# A minibinder for a DUF4054 domain-containing protein

The target was a DUF4054 domain-containing protein from Oscillospiraceae, possibly a single domain of it. Its site combined a helical surface, both hydrophobic and charged, with an aromatic-rich loop near the C-terminus.

Target sequence: MSLKNVTDRFLMLSGLGESDLKRWTPLCRDSLEYIESRLKNKDNSNENVCRISSAAAALAYYSYCLTTGTSGNPKRFKAGDIEIEQDYTQLTESAKALWLCEKEKISDLLKEEGFYFGRIIT

Starting binder, 76 residues: HEELLSYGEQKAVIRFFLRVRRYLKGYGFKDEEIDELKERIYERVVEKVLNKEVDEDELFVITYQTIAQVIDEFEN

Structure prediction before any mutation:
Amino acid sequence: MSLKNVTDRFLMLSGLGESDLKRWTPLCRDSLEYIESRLKNKDNSNENVCRISSAAAALAYYSYCLTTGTSGNPKRFKAGDIEIEQDYTQLTESAKALWLCEKEKISDLLKEEGFYFGRIIT
Amino acid sequence: HEELLSYGEQKAVIRFFLRVRRYLKGYGFKDEEIDELKERIYERVVEKVLNKEVDEDELFVITYQTIAQVIDEFEN
């Protein structure tokens, strides 16, 4: 599968520019590789590759939104901070909904879900 | 004996550290920094999922959220 398809879609979803790709390509790559590790079959039709790439981009985007939304640092609060935090919450909820929708579209391609994992690894 | 990891859990931990190391290396950290940061990231992820049923998708997302938090703290 093409990482470029994933990064192109990630930029479209995030509104970021190509100058931001060096920072975010590792996330896009790991999202694609994670999805690929969950596939029933290693070989996929071109139509399935497009759906897989779309789901990987959505997962990367959701993860991205969580990283930007969870940096809520009290030192960043100003007169408009409440509205800014609400905007991140809406984006994060929309990103999660998109990821779940895209995951459902490839559910026929995925292995059964593995569960995790309240045990501490020490 | 409850501390023994299943085969699936062992594989998940291995994949976690591979992803963390690759992300940090691609970000520009040196091996010594990665060795320190990966342990902080691991401990924080474990705290976040402690005594919860967290599926692989959620673990993936929490991992990158946590990597970003730790990088931000390290650089600021």

All structures and binding effects described here were computed, not measured. Each step mutated the best design so far, called the parent.

## Step 1: R22→D, V54→T, D55→K

Predicted affinity decreased sharply. In the parent, binder R22 in helix 1 formed salt bridges with target D30 and E33, loop residue V54 made a backbone hydrogen bond with target Y116, and D55 lay near target E113. The mutant had no reliable pose. Aspartate at 22 may have repelled the target's acids, though the mutations were not separated.

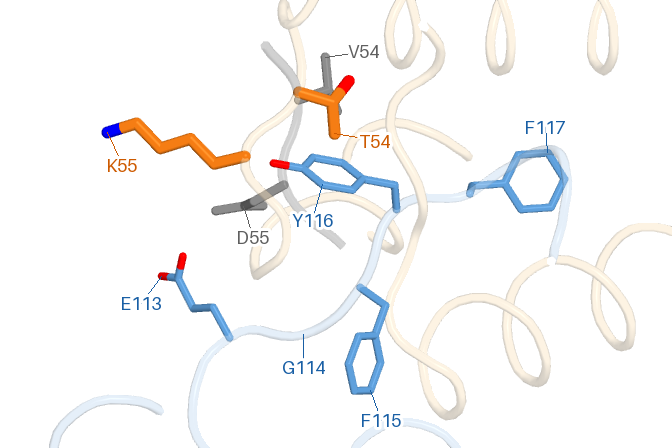
D55→K and V54→T near target E113 and Y116, with old side chains gray, new ones orange and target residues blue. Only one of the repeated predictions is pictured each time, with dashes for its possible hydrogen bonds; some don't hold up in repeat predictions, and the text doesn't count them.

## Step 2: L4→Y, R19→Y

This pair came out far behind in the prediction. Binder L4, in a loop, had no stable contact, and R19 in helix 1 only grazed target D30 and Y34. Such light contacts did not explain why the mutant could not be placed confidently.

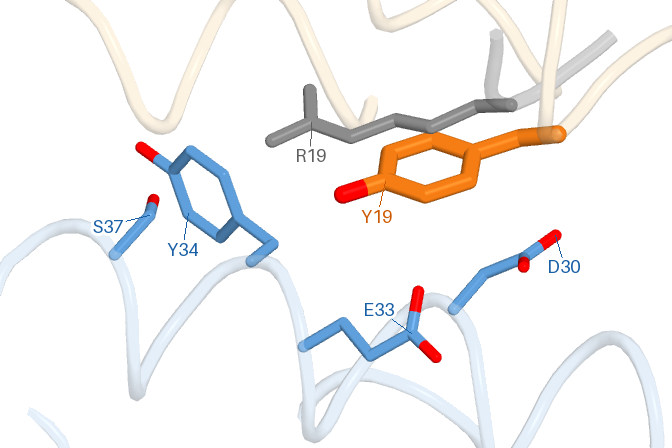
R19→Y with target D30, E33 and Y34.

## Step 3: L50→I, E56→Y, Y64→V

The mutant was far inferior by the score, and its pose was uncertain. Binder loop residue L50 had only brushed target G118. In helix 3, however, E56 had paired with target R38, and Y64 had rested on target L27 and hydrogen-bonded to D30. Losing either the charge or the phenol could have been costly.

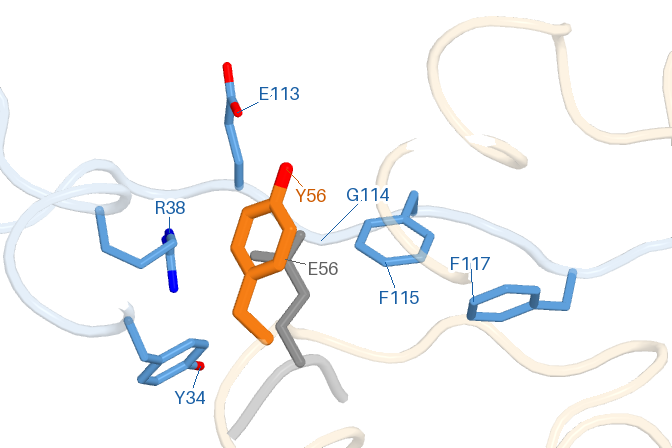
E56→Y with target Y34 and R38.

## Step 4: V61→L

Predicted affinity increased, and this mutant became the parent. Binder V61 in helix 3 had touched target Y62 and L66. Leucine kept both and also reached target L59 and S63, probably filling this largely hydrophobic patch more completely.

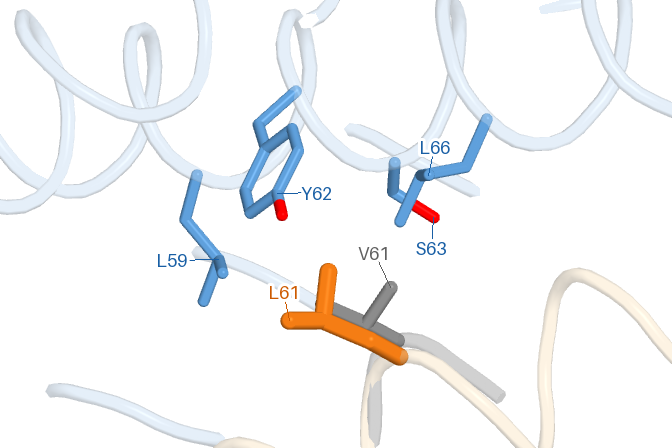
V61→L with target L59, Y62, S63 and L66.

## Step 5: E3→N, D57→H, Y64→K

These mutations were expected to hurt greatly, and no dependable pose emerged. Binder E3 had no lasting contact, but D57 in helix 3 had hydrogen-bonded to target Y34 and formed salt bridges with R38 and K103. Histidine lacked the negative charge for that basic pair, while lysine at 64 removed a ring from target L27. Either could have contributed.

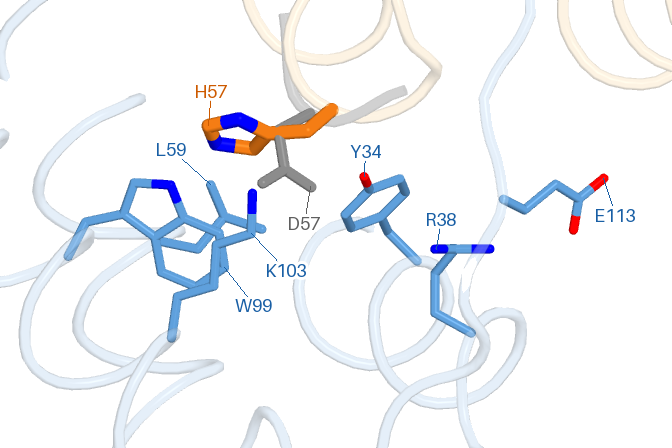
D57→H with target Y34, R38 and K103.

## Step 6: F60→V, Q65→L

Predicted affinity fell steeply, and the binder's placement became unreliable. In helix 3, binder F60 had spanned target D30, S31, Y34 and L59, while Q65 touched target T70. Valine was plausibly too small to replace the ring, although its effect was not isolated.

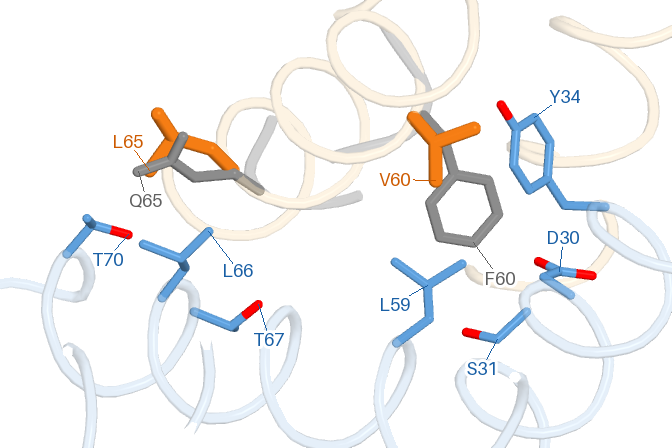
F60→V and Q65→L with target Y34, L59 and T70.

## Step 7: L59→A

Alanine came out ahead in the prediction and was carried forward. Binder L59 in helix 3 had touched target Y116 and F117 in the starting design, but neither it nor alanine had a stable contact now. The pose shifted, and binder Y23 exchanged target P26 and L27 for W24 and T67. Any benefit was therefore probably indirect.

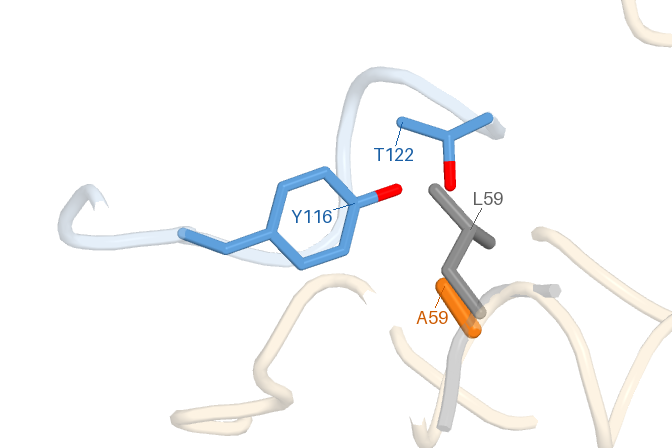
L59→A with target Y116 and T122.

## Step 8: G26→A, A59→F

The pair was superior by the score, and both were kept. Binder G26 in helix 1 had grazed target R23, whereas alanine, which also favors helices, fitted against R23 and P26. Binder F59 reached target F117, adding an aromatic contact where alanine had none. Either or both could explain the gain.

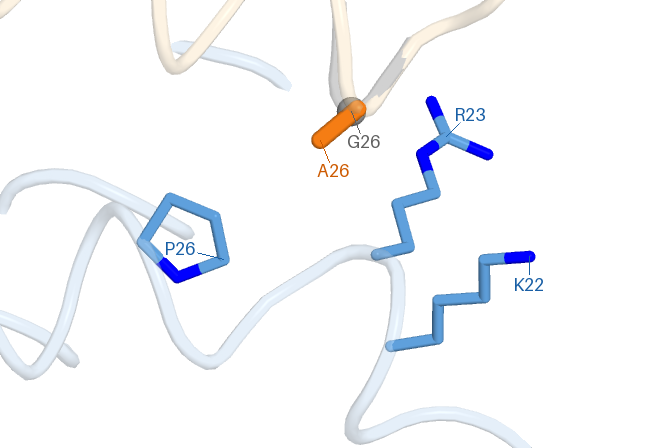
G26→A with target K22, R23 and P26.

## Step 9: N51→G

Predicted affinity decreased. Binder loop residue N51 had rested against target I120, while glycine only skimmed T122. Binder Y23 also slipped back to target P26 and L27. Removing the side chain may have cost packing and loosened the loop.

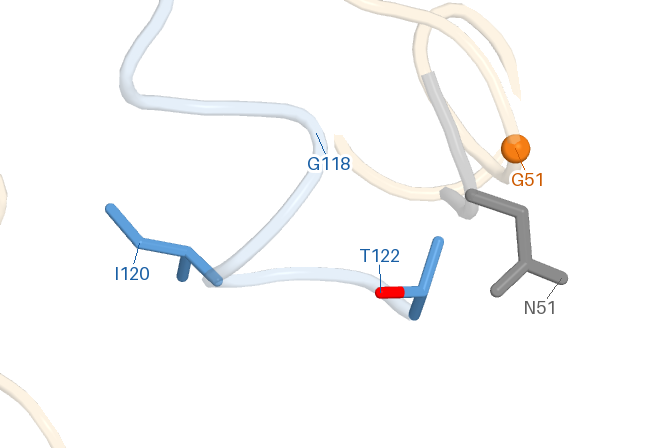
N51→G with target G118, I120 and T122.

## Step 10: S6→T, Y27→F

The mutant came out behind in the prediction. Binder position 6 made no stable contact with either side chain. In helix 1, binder F27 kept tyrosine's contact with target R23 and added W24, R76 and F77, while binder Y23 lost its packing against target T67. The broader contact left the decline unexplained.

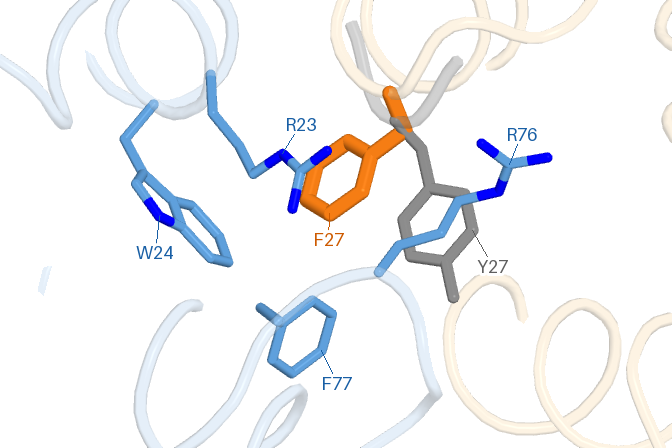
Y27→F with target R23, W24, R76 and F77.

## Step 11: Q69→E

Glutamate was inferior by the score. It touched target T70 from helix 3, where binder Q69 had no persistent partner. However, binder R19 left target D30, and binder Y23 again traded target W24 and T67 for P26 and L27. This rearrangement may have outweighed the new contact.

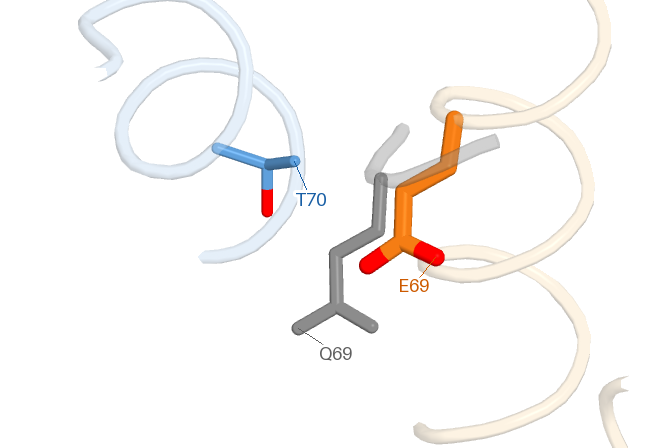
Q69→E with target T70.

## Step 12: G8→D, D55→S, A68→G

Together these were expected to help, and all three entered the parent. Binder D55 had lain near the like-charged target E113. Serine instead hydrogen-bonded to E113 and touched F115, plausibly replacing repulsion with attraction. Binder D8 in helix 1 grazed target Y116, and G68 in helix 3 replaced alanine's packing against target T67 with a backbone hydrogen bond. Binder L5 and E9 also engaged target F117. No single mutation could be credited.

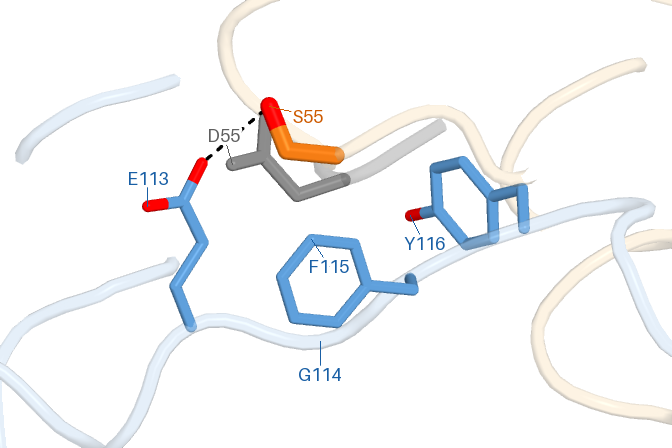
D55→S with target E113, F115 and Y116.

## Step 13: L61→F

Predicted affinity decreased. Binder F61 retained leucine's contacts with target L59, Y62 and L66 and added W99, but binder L5 and E9 lost their packing on the target's aromatic loop. With valine also inferior, the patch seemed to suit an intermediate size, the ring perhaps displacing the binder.

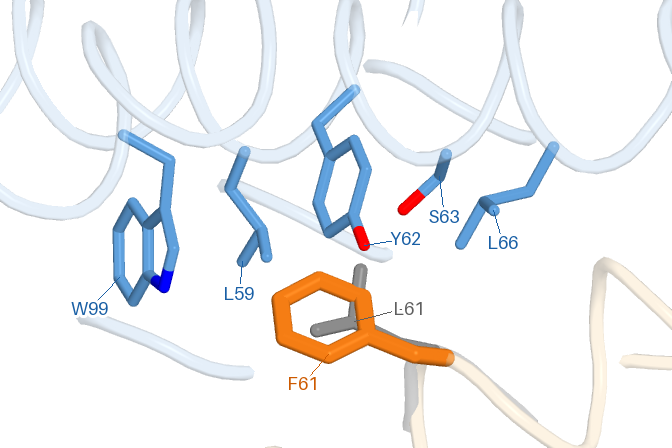
L61→F with target L59, Y62, L66 and W99.

## Step 14: E56→P, D57→N

This pair came out far behind in the prediction. Binder P56 still touched target G114 and Y116, but lost glutamate's salt bridge to R38 and its hydrogen bonds. Binder N57 gained a hydrogen bond to target W99 but gave up aspartate's salt bridges to R38 and K103. Leaving those basic residues without their acidic partners was a likely cause.

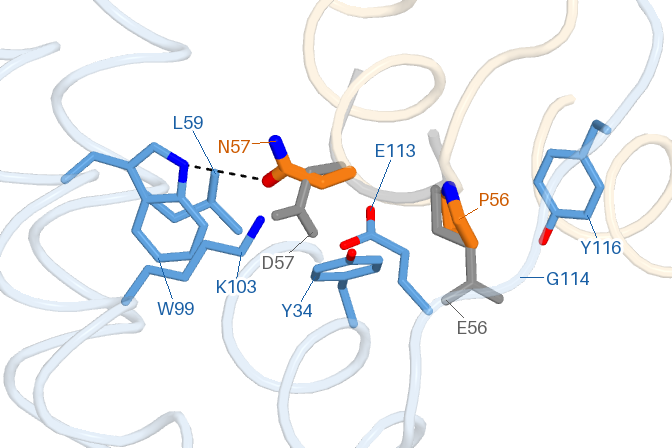
E56→P and D57→N with target Y34, W99, K103 and Y116.

## Step 15: L4→N, V54→I

Predicted affinity was essentially unchanged, so the parent was retained. Binder N4 gained a backbone-mediated hydrogen bond with target R119, and I54 kept valine's backbone bond to target Y116 while adding packing there. Binder L5, E9 and V49 lost their packing against target F117, which may have offset the gains.

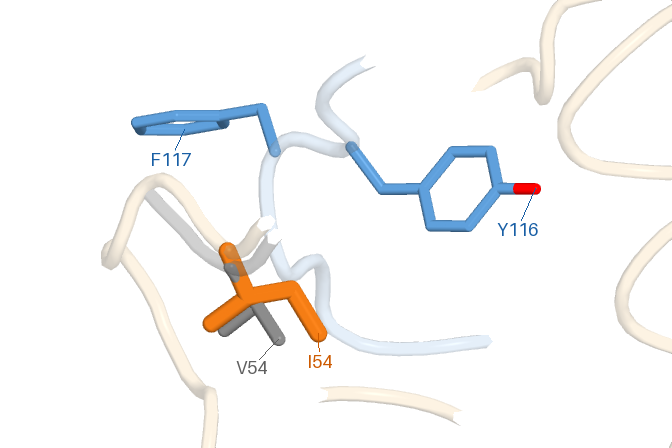
V54→I with target Y116 and F117.

## Step 16: E9→Q, V54→I

The combination was inferior by the score. Binder E9 in helix 1 had lain against target Y116 and F117, hydrogen-bonded to the F117 backbone and formed a salt bridge with R119. Neutral glutamine only brushed the two rings, and binder I54 lost the backbone bond to target Y116. Since V54→I had been tolerated in step 15, the lost charge was the likelier cause, though it was not tested alone.

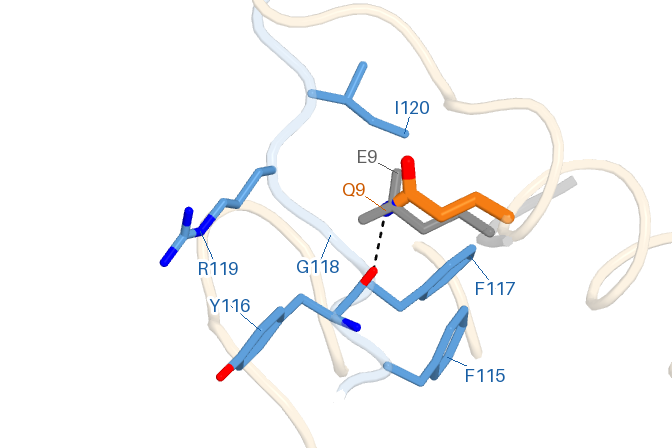
E9→Q with target Y116, F117 and R119.

## The final design

The best design came from step 12 and differed from the start by G8→D, G26→A, D55→S, L59→F, V61→L and A68→G. It was far superior to the start by the score, with a confidently modelled interface.

Final sequence: HEELLSYDEQKAVIRFFLRVRRYLKAYGFKDEEIDELKERIYERVVEKVLNKEVSEDEFFLITYQTIGQVIDEFEN

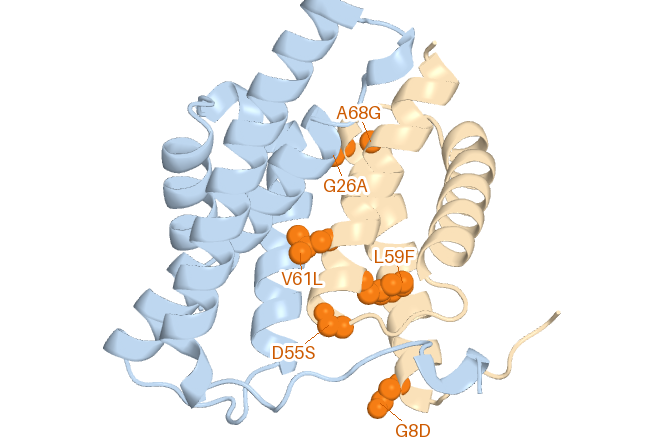
The final complex, with the target pale blue, the binder pale orange and mutated side chains as orange spheres.

## What the predictions favored

On the target's helical surface, the predictions favored acids at binder 56 and 57, facing target R38 and K103, and arginine at 22, facing target D30 and E33. They also favored rings at binder 60 and 64, over target Y34 and L27. These preferences were inferred from combined mutations. The cleanest evidence concerned binder 61, where leucine outperformed valine and phenylalanine against target L59, Y62 and L66.

Along the target's loop, the favored design placed an acid at binder 9 near target R119, a small neutral hydrogen-bond donor at 55 beside target E113, and phenylalanine at 59 against target Y116 and F117. Binder K52 and V54 paired with that loop's backbone.

The changes to avoid were removing the paired charges, shrinking the rings at binder 60 and 64, and placing glycine at 51 or glutamate at 69. Added contacts alone did not ensure higher predicted affinity, particularly when binder Y23 left target T67 or packing against target F117 was lost.